The binder covered a stretch of helix and a neighbouring loop on its target, an IPExxxVDY family protein from Flavobacterium. All structures and outcomes here were computed, with each verdict coming from a prediction rather than an assay.

Target sequence: MAVHKLVIDDFEEADFQLIAIHTTLEDYRLAYFINQNLPILLSRSKKEIQTSFQTIKTGFTRFVFEDPDNQIAWNLIENKKEIAISQKNKGQTLFENTEEFTNTLYLVPEYKKVDFFFKIDAEKSQINIAGLMEKIKNIPSLTTLYQVDKSKIKSKNNLIF

Starting 83-residue minibinder: MKKNKKKIDINNEKDYEPFLKILLPFFGEEEAKKPLKELLKVAKEKGKLNELEDILEEVVEELMEKGDIDLEDIVKKVKEKLN

A model of the two together, with the target as the first chain:
């Protein structure tokens, strides 16, 4: 069964819209202001988006609202995170040494300027995407938002969860 | 801006949604419900149920700017504003 290939091949035809958001807001502040401007109840999900880059595994934060009455799922998704890497010097010293390094990881690395993705899984007739974006533009401290062309996304598996 | 001026039943958790909308970006629903019920009871006793949503928004936004957002602090400050 070629399940993985079918999911990737259907990505561009899938019933979802994807909005890219550039902002200096922290994730919880953005989610708060989205809840104030849209009729949804985003909540921090315990189920982060798991990804691997080479041997590094990490979870990206998402805020979720699932509306089963309308069969719409709303996800605000972190695109950037900084990971602190600590090293200890083994077998060496009279005291313990720890060195910390910071690396930036991206959920969708081809979109490094994007801070968050807002993904709406719904039939097209249910969502007025232009009206939605007008409401989101009212949020203070947004630098830019735009609808993403799904055909240009290379990291497709990271947006299938 | 359209606000619901209708009666809030503090024993009906469906009436909690406007307040959960404010709290859920920071806290889980399970974590938030008991403190929220406490605030609703206090607001009802003070005759300020219709003011609670605005007061909660004000307190949360103030604490977000200070960078210290904690349920105990929210409850304390909301109770102070309900007096």
């Amino acid at each position: 069964m070629a399940v993985h290939k079918l999911v990737i091949d259907d990505f561009e035809e899938a019933d979802f819209q994807l909005i890219a958001i550039h902002t200096t807001l922290e994730d919880y502040r953005l989610a708060y202001f989205i809840n104030q401007n849209l009729p949804i109840l985003l909540s921090r999900s315990k189920k982060e988006i798991q990804t691997s880059f080479q041997t590094i595994k990490t979870g990206f934060t998402r805020f979720v609202f699932e509306d089963p009455d309308n069969q719409i799922a709303w996800n605000l998704i972190e695109n950037k995170k900084e990971i602190a890497i600590s090293q200890k010097n083994k077998g060496q010293t009279l005291f313990e040494n720890t060195e910390e390094f910071t690396n930036t990881l991206y959920l969708v690395p081809e979109y490094k300027k994007v801070d968050f993705f807002f993904k709406i899984d719904a039939e097209k007739s249910q969502i007025n995407i232009a009206g939605l974006m007008e409401k989101i533009k009212n949020i203070p401290s947004l630098t830019t938002l735009y609808q993403v062309d799904k055909s240009k996304i290379k990291s497709k598996n990271n947006l299938i969860f | 801006m359209k606000k619901n001026k209708k009666k809030i039943d503090i024993n009906n958790e469906k009436d909690y949604e406007p307040f959960l909308k404010i709290l859920l970006p920071f806290f889980g629903e399970e974590e938030a419900k008991k403190p929220l019920k406490e605030l609703l009871k206090v607001a009802k006793e003070k005759g300020k149920l219709n003011e609670l949503e605005d007061i909660l928004e004000e307190v949360v936004e103030e604490l977000m700017e200070k960078g210290d957002i904690d349920l105990e602090d929210i409850v304390k400050k909301v109770k102070e504003k309900l007096n």

The target helix presented Tyr28, Arg29, Tyr32 and Asn35, and the loop Leu41 and Ser43. The binder met them with helices 1 and 3. Each mutant was made from, and compared with, the best design so far.

## Mutant 1: E61D

Binder Glu61, in helix 3, lay against target Tyr32 and hydrogen-bonded to it. With E61D, the modelled interaction got much weaker. Asp61 held no steady contact, probably because it was one carbon too short in this pose.

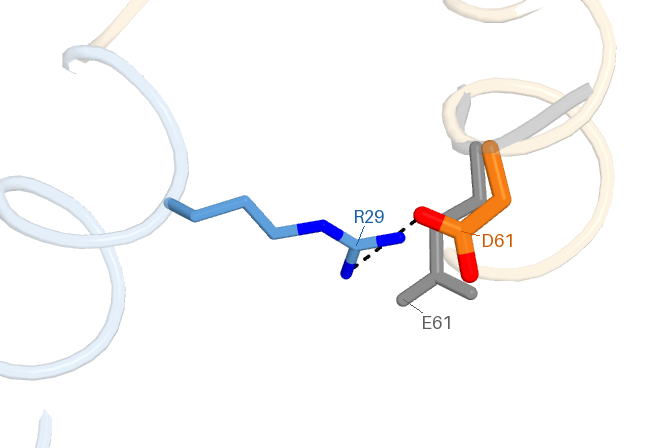
E61D near target Arg29, with the old binder overlaid on the new pose (old side chain gray, new orange, target blue). The close-ups each come from a single predicted structure, whose polar contacts are dashed; only those that persist from model to model count as bonds in the text.

## Mutant 2: K21D, E65W

In helix 1, binder Lys21 touched target Leu41 and hydrogen-bonded to the backbone of Asn35, Leu38 and Ile40; in helix 3, Glu65 grazed target Arg29. The calculation strongly disfavored the pair. No reliable pose emerged. Aspartate cannot donate lysine's side-chain hydrogen bonds, though the tryptophan may also have mattered.

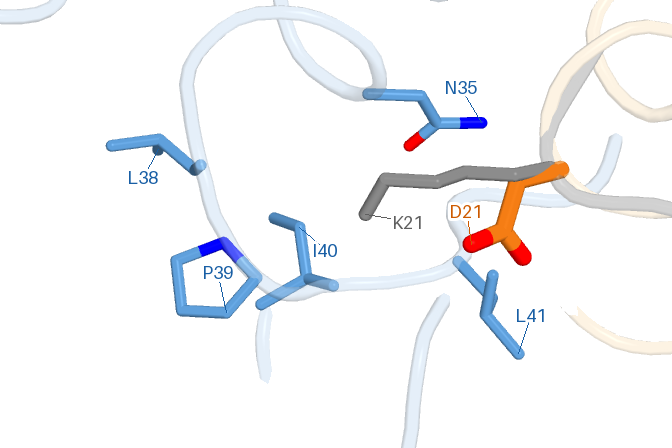
K21D overlaid on the earlier pose, with target Asn35, Leu38, Ile40 and Leu41.

## Mutant 3: E57F

Binder Glu57, in helix 3, only brushed target Tyr32 and Gln36. Predicted binding was far weaker with E57F. The ring packed against Tyr32 and binder Glu61 gained a salt bridge to target Arg29, but binder Lys21 lost three hydrogen bonds, which may have outweighed the gains.

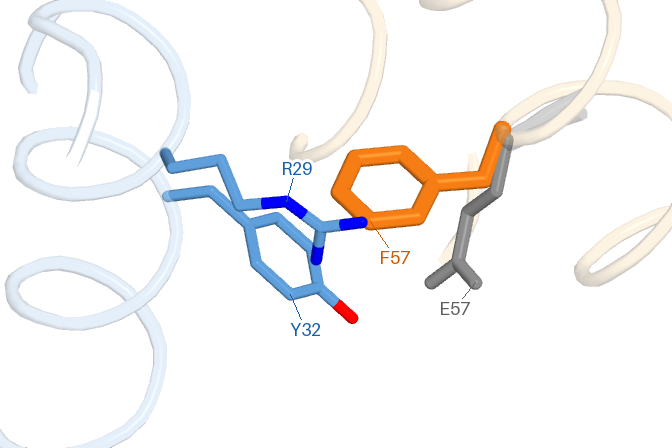
E57F with target Arg29 and Tyr32, the old binder overlaid on the new pose.

## Mutant 4: L24H, P25I, E61Y

In helix 1, binder Leu24 touched target Ser43, and Pro25 rested on target Ala31 and Tyr32, the tyrosine also held by binder Glu61. The modelled interface deteriorated sharply. The pose became uncertain; bulkier side chains may have crowded Tyr32.

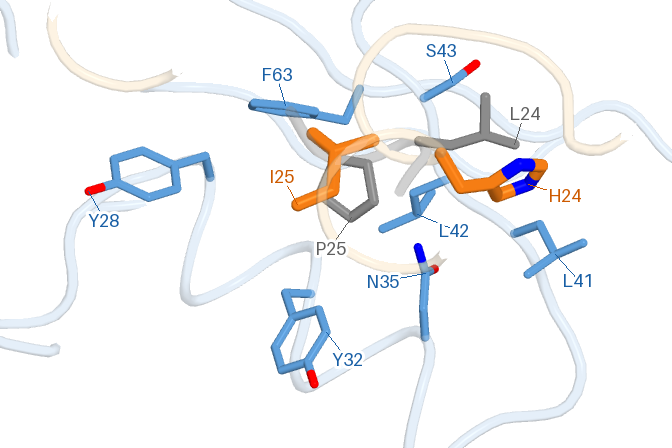
P25I and L24H with target Tyr28, Tyr32, Leu41 and Ser43.

## Mutant 5: P25A, K33E

Binder Pro25 lay against the target helix, whereas Lys33, in helix 2, had no lasting contact. These substitutions were predicted to destabilize the complex greatly. Without a dependable pose, lost packing could not be separated from the charge reversal.

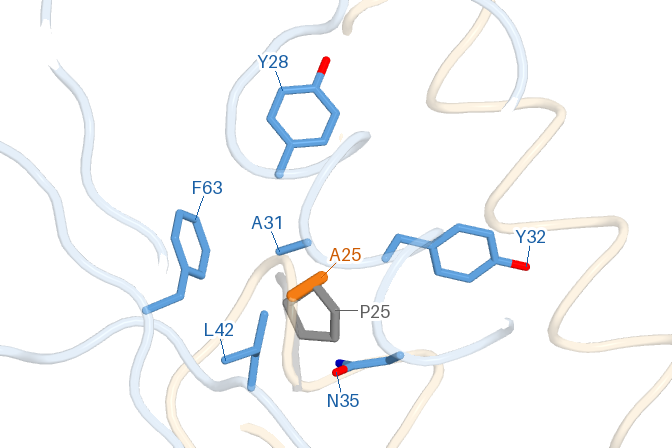
P25A with target Ala31, Tyr32 and Asn35.

## Mutant 6: L24I, E65I

Binder Leu24 leaned on target Ser43, and Glu65 scarcely reached target Arg29. Two isoleucines made predicted binding much weaker. The binder had no clear placement. Isoleucine branches close to the backbone, which may have suited these helices poorly.

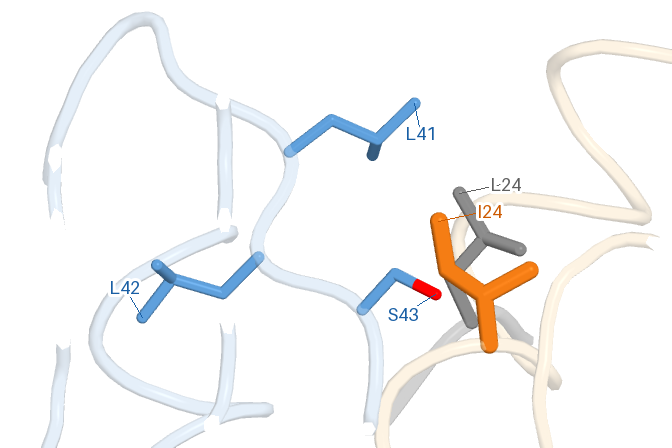
L24I with target Leu41, Leu42 and Ser43.

## Mutant 7: P25G, E57F, E61D

Binder Pro25, Glu57 and Glu61 all met target Tyr32, Glu57 only faintly. The modelled interaction got stronger, and all three substitutions were carried forward.

The pose shifted. The backbone of binder Gly25 hydrogen-bonded to target Arg44, Phe57 lay against target Arg29 and Tyr32, and Asp61 formed a hydrogen bond with target Tyr28 and a salt bridge with Arg29. Binder Lys21 lost three hydrogen bonds but gained contacts with target Tyr32 and Gln36. E57F and E61D had each been disfavored alone, so their effects depended on context. Perhaps removing the proline ring let the binder settle where both fitted.

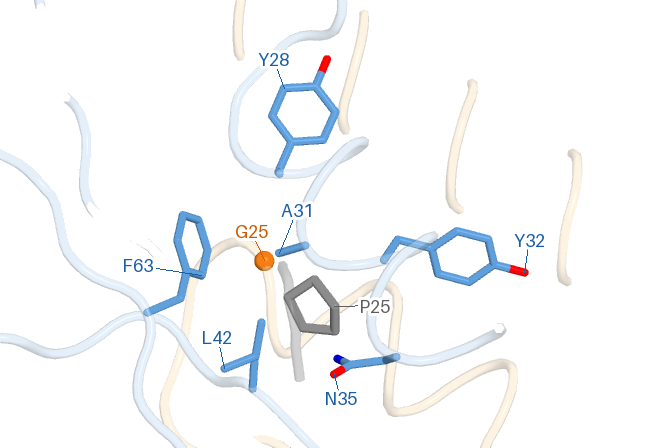
P25G with target Tyr28, Ala31 and Tyr32.

## Mutant 8: L24Y, G25P, F57E

Binder Leu24 now touched target Leu41 and Ser43 and, like Gly25, hydrogen-bonded through its backbone to target Arg44. Binder Phe57 covered target Arg29 and Tyr32. This mutant was heavily disfavored. No pose could be trusted, and the two reversions plausibly undid the new arrangement, although Tyr24 may have contributed.

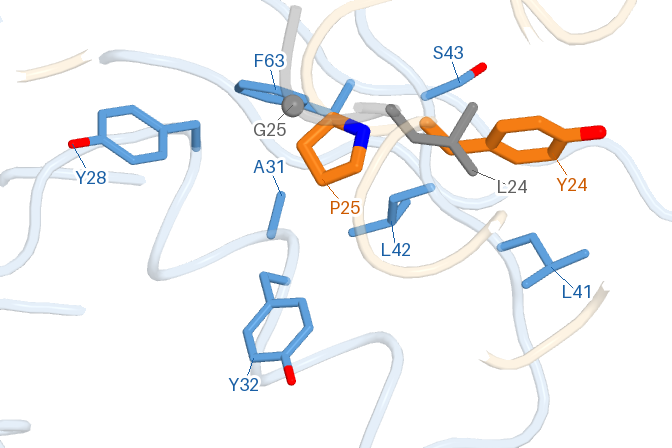
G25P and L24Y with target Tyr32, Leu41 and Ser43.

## Mutant 9: F26L

Binder Phe26, in helix 1, packed against target Tyr28. The modelled interface deteriorated greatly with F26L. Leucine still touched Tyr28 and added a backbone hydrogen bond to target Arg44, so the contacts did not explain the loss. Ring-to-ring packing may have mattered.

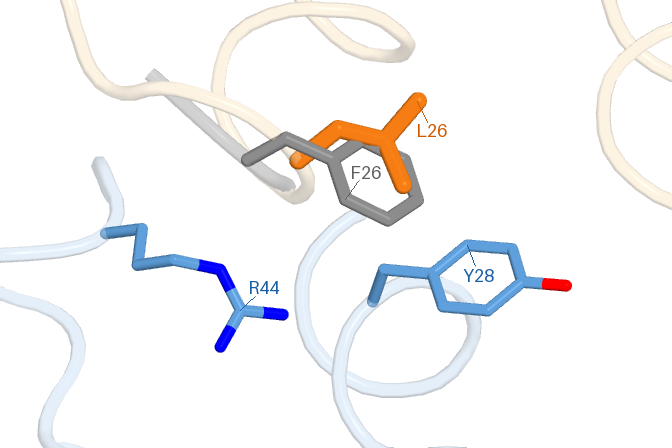
F26L with target Tyr28 and Arg44.

## Mutant 10: K21L, I22V

Binder Lys21 hydrogen-bonded to target Asn35 and Gln36, and both it and its neighbour Ile22 touched target Tyr32. Predicted binding became far weaker. The pose was unresolved, but leucine lacks the amino group and valine is shorter, so either could have cost contacts.

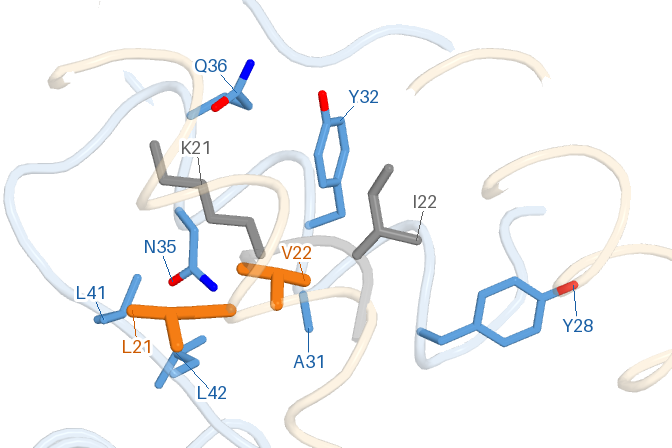
K21L and I22V overlaid on the earlier pose, with target Tyr32, Asn35 and Gln36.

## Mutant 11: I22G, F26Y, F57W

Binder Ile22 and Phe57 contacted target Tyr32, while Phe26 met target Tyr28. The combination was predicted to destabilize the complex severely. No convincing pose remained, perhaps because removing one side chain and enlarging two spoiled the fit around the tyrosines.

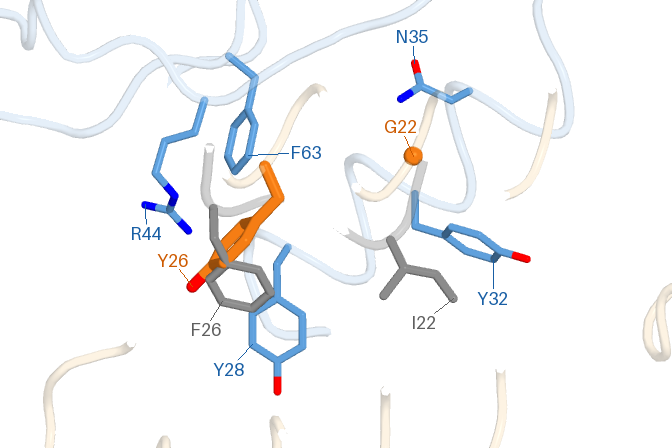
F26Y and I22G overlaid on the earlier pose, with target Tyr28 and Tyr32.

## Mutant 12: E53L, F57Y

From helix 3, binder Glu53 hydrogen-bonded to target Tyr32, against which binder Phe57 also lay. The modelled interaction got far weaker. Placement was uncertain; leucine's side chain cannot accept that bond, and the added hydroxyl may also have fitted badly.

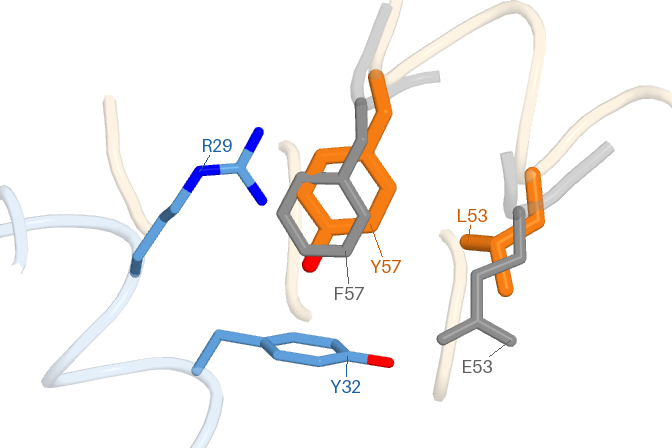
F57Y and E53L with target Arg29 and Tyr32.

## Mutant 13: E17I

Binder Glu17, in helix 1, rested on target Leu41. E17I left predicted binding essentially unchanged and was not kept. Isoleucine only skimmed Leu41, suggesting that this contact contributed little.

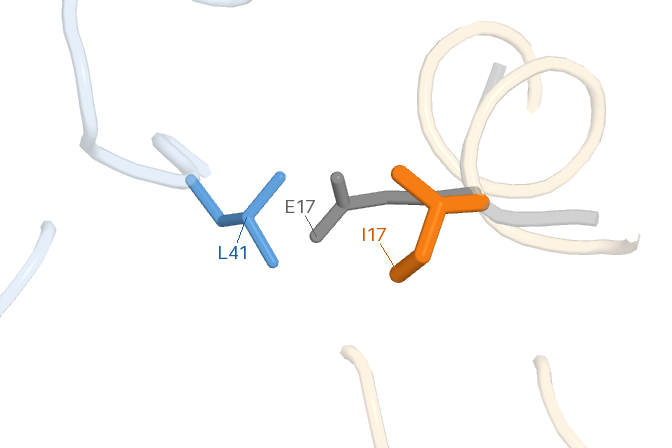
E17I with target Leu41.

## Mutant 14: L20Q, G28P

Binder Leu20, in helix 1, grazed target Leu41, and Gly28, in the following loop, brushed target Ser43 and Arg44. The calculation favored the pair, and both were kept. Gln20 remained peripheral, while Pro28 packed against target Lys46. Proline may have stiffened the loop and glutamine suited an exposed site, but neither was tested alone.

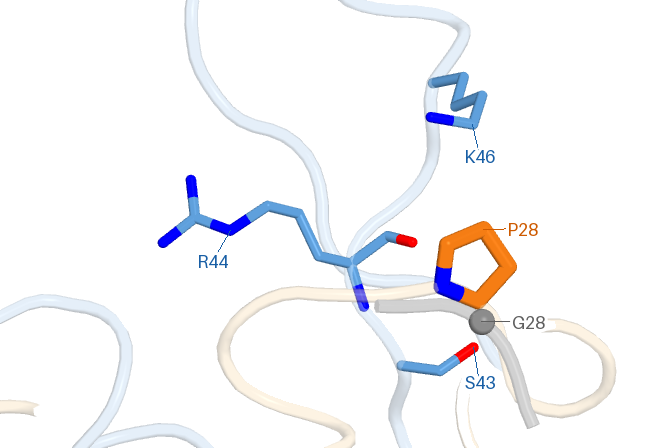
G28P with target Ser43, Arg44 and Lys46.

## Mutant 15: E31Q

Binder Glu31, in helix 2, formed a salt bridge with target Lys46. With E31Q, the modelled interface deteriorated sharply. Glutamine hardly touched the lysine. Because it is similar in size but neutral, the missing charge was the likely cause.

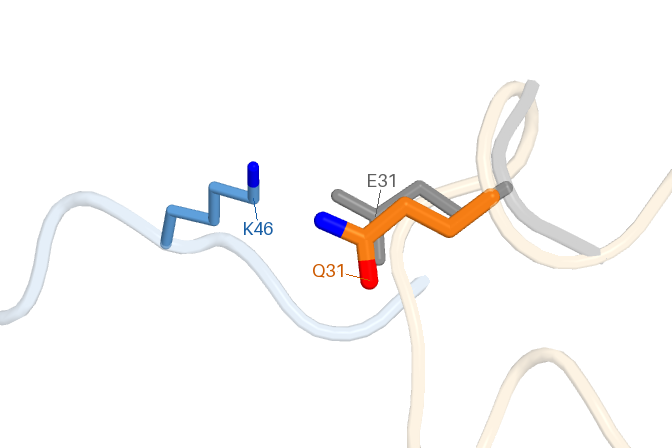
E31Q with target Lys46.

## Mutant 16: F26Y, E29L, F57L

Binder Phe26 and Phe57 lay on target Tyr28 and Tyr32 respectively; Glu29, in helix 2, skimmed target Leu41 and Ser43. Predicted binding was much weaker. There was no reliable pose to interpret, though altered aromatic packing was again a plausible reason.

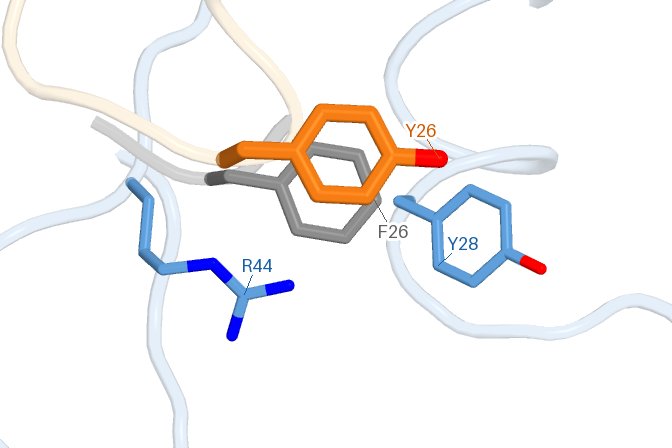
F26Y with target Tyr28 and Arg44.

## Mutant 17: M64Q

Binder Met64, in helix 3, touched target Tyr28. M64Q was predicted to stabilize the complex and joined the best design so far. Glutamine touched the same tyrosine, so contacts alone did not explain the gain. A polar amide may have better suited a partly exposed position.

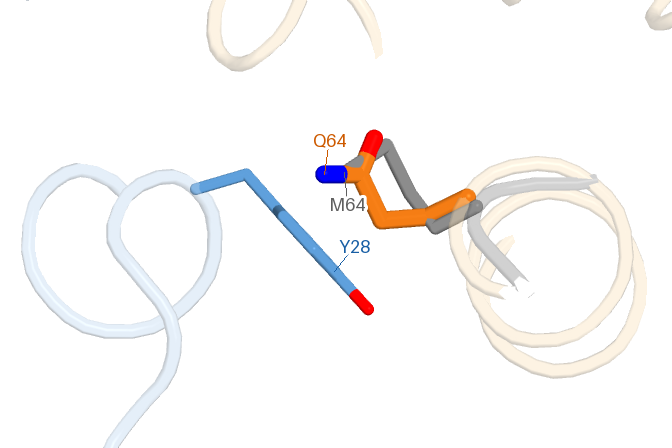
M64Q with target Tyr28.

## Mutant 18: L36G, Q64M, K76E

Binder Gln64 lay against target Tyr28, while Leu36 (helix 2) and Lys76 (helix 4) had no persistent target contact. The modelled interaction got much weaker. Met64 still touched Tyr28, but binder Val60 no longer did, and Gly36 and Glu76 stayed off the interface. Besides the reversion, glycine may have loosened the binder's fold.

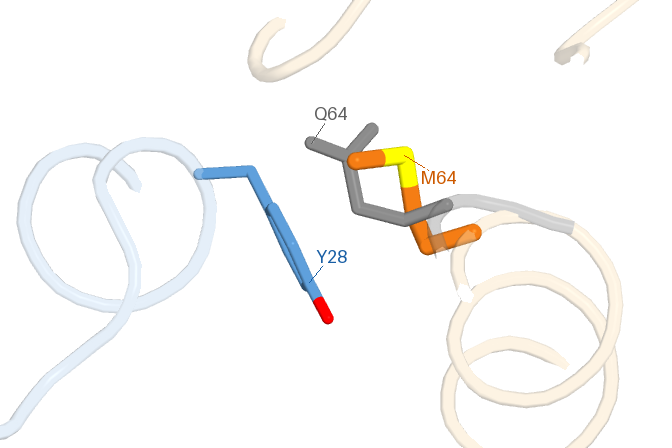
Q64M with target Tyr28.

## What the predictions favored

Mutant 17 was the best overall, with predicted binding far stronger than at the start. It carried L20Q, P25G, G28P, E57F, E61D and M64Q.

Final sequence: MKKNKKKIDINNEKDYEPFQKILLGFFPEEEAKKPLKELLKVAKEKGKLNELEDILFEVVDELQEKGDIDLEDIVKKVKEKLN

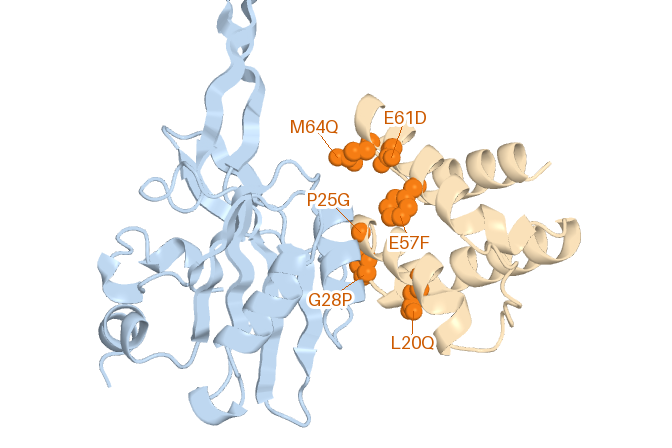
The final complex, with the target pale blue, the binder pale orange and the changed side chains as orange spheres.

Against the target helix, the predictions favored nonpolar packing bordered by polar bonds. Binder Phe26 and Val60, joined by polar Gln64, covered target Tyr28, while binder Ile22 and Phe57 covered target Tyr32. Binder Glu53 and Asp61 supplied acidic partners for those tyrosines and target Arg29, and binder Lys21 offered a long hydrogen-bond donor to target Asn35 and Gln36.

Along the target loop, they favored binder Leu24 and a minimal Gly25, whose backbones bonded to target Arg44, with Pro28 and a negative Glu31 facing target Lys46.

The clearest things to avoid were swapping binder Phe26 for leucine and neutralizing Glu31. Replacing Lys21, Ile22, Leu24, Glu53 or Phe57 was also disfavored, though tested only in combinations. Finally, the calculation favored Gly25, Phe57 and Asp61 as a set, even though the last two were each disfavored when introduced alone.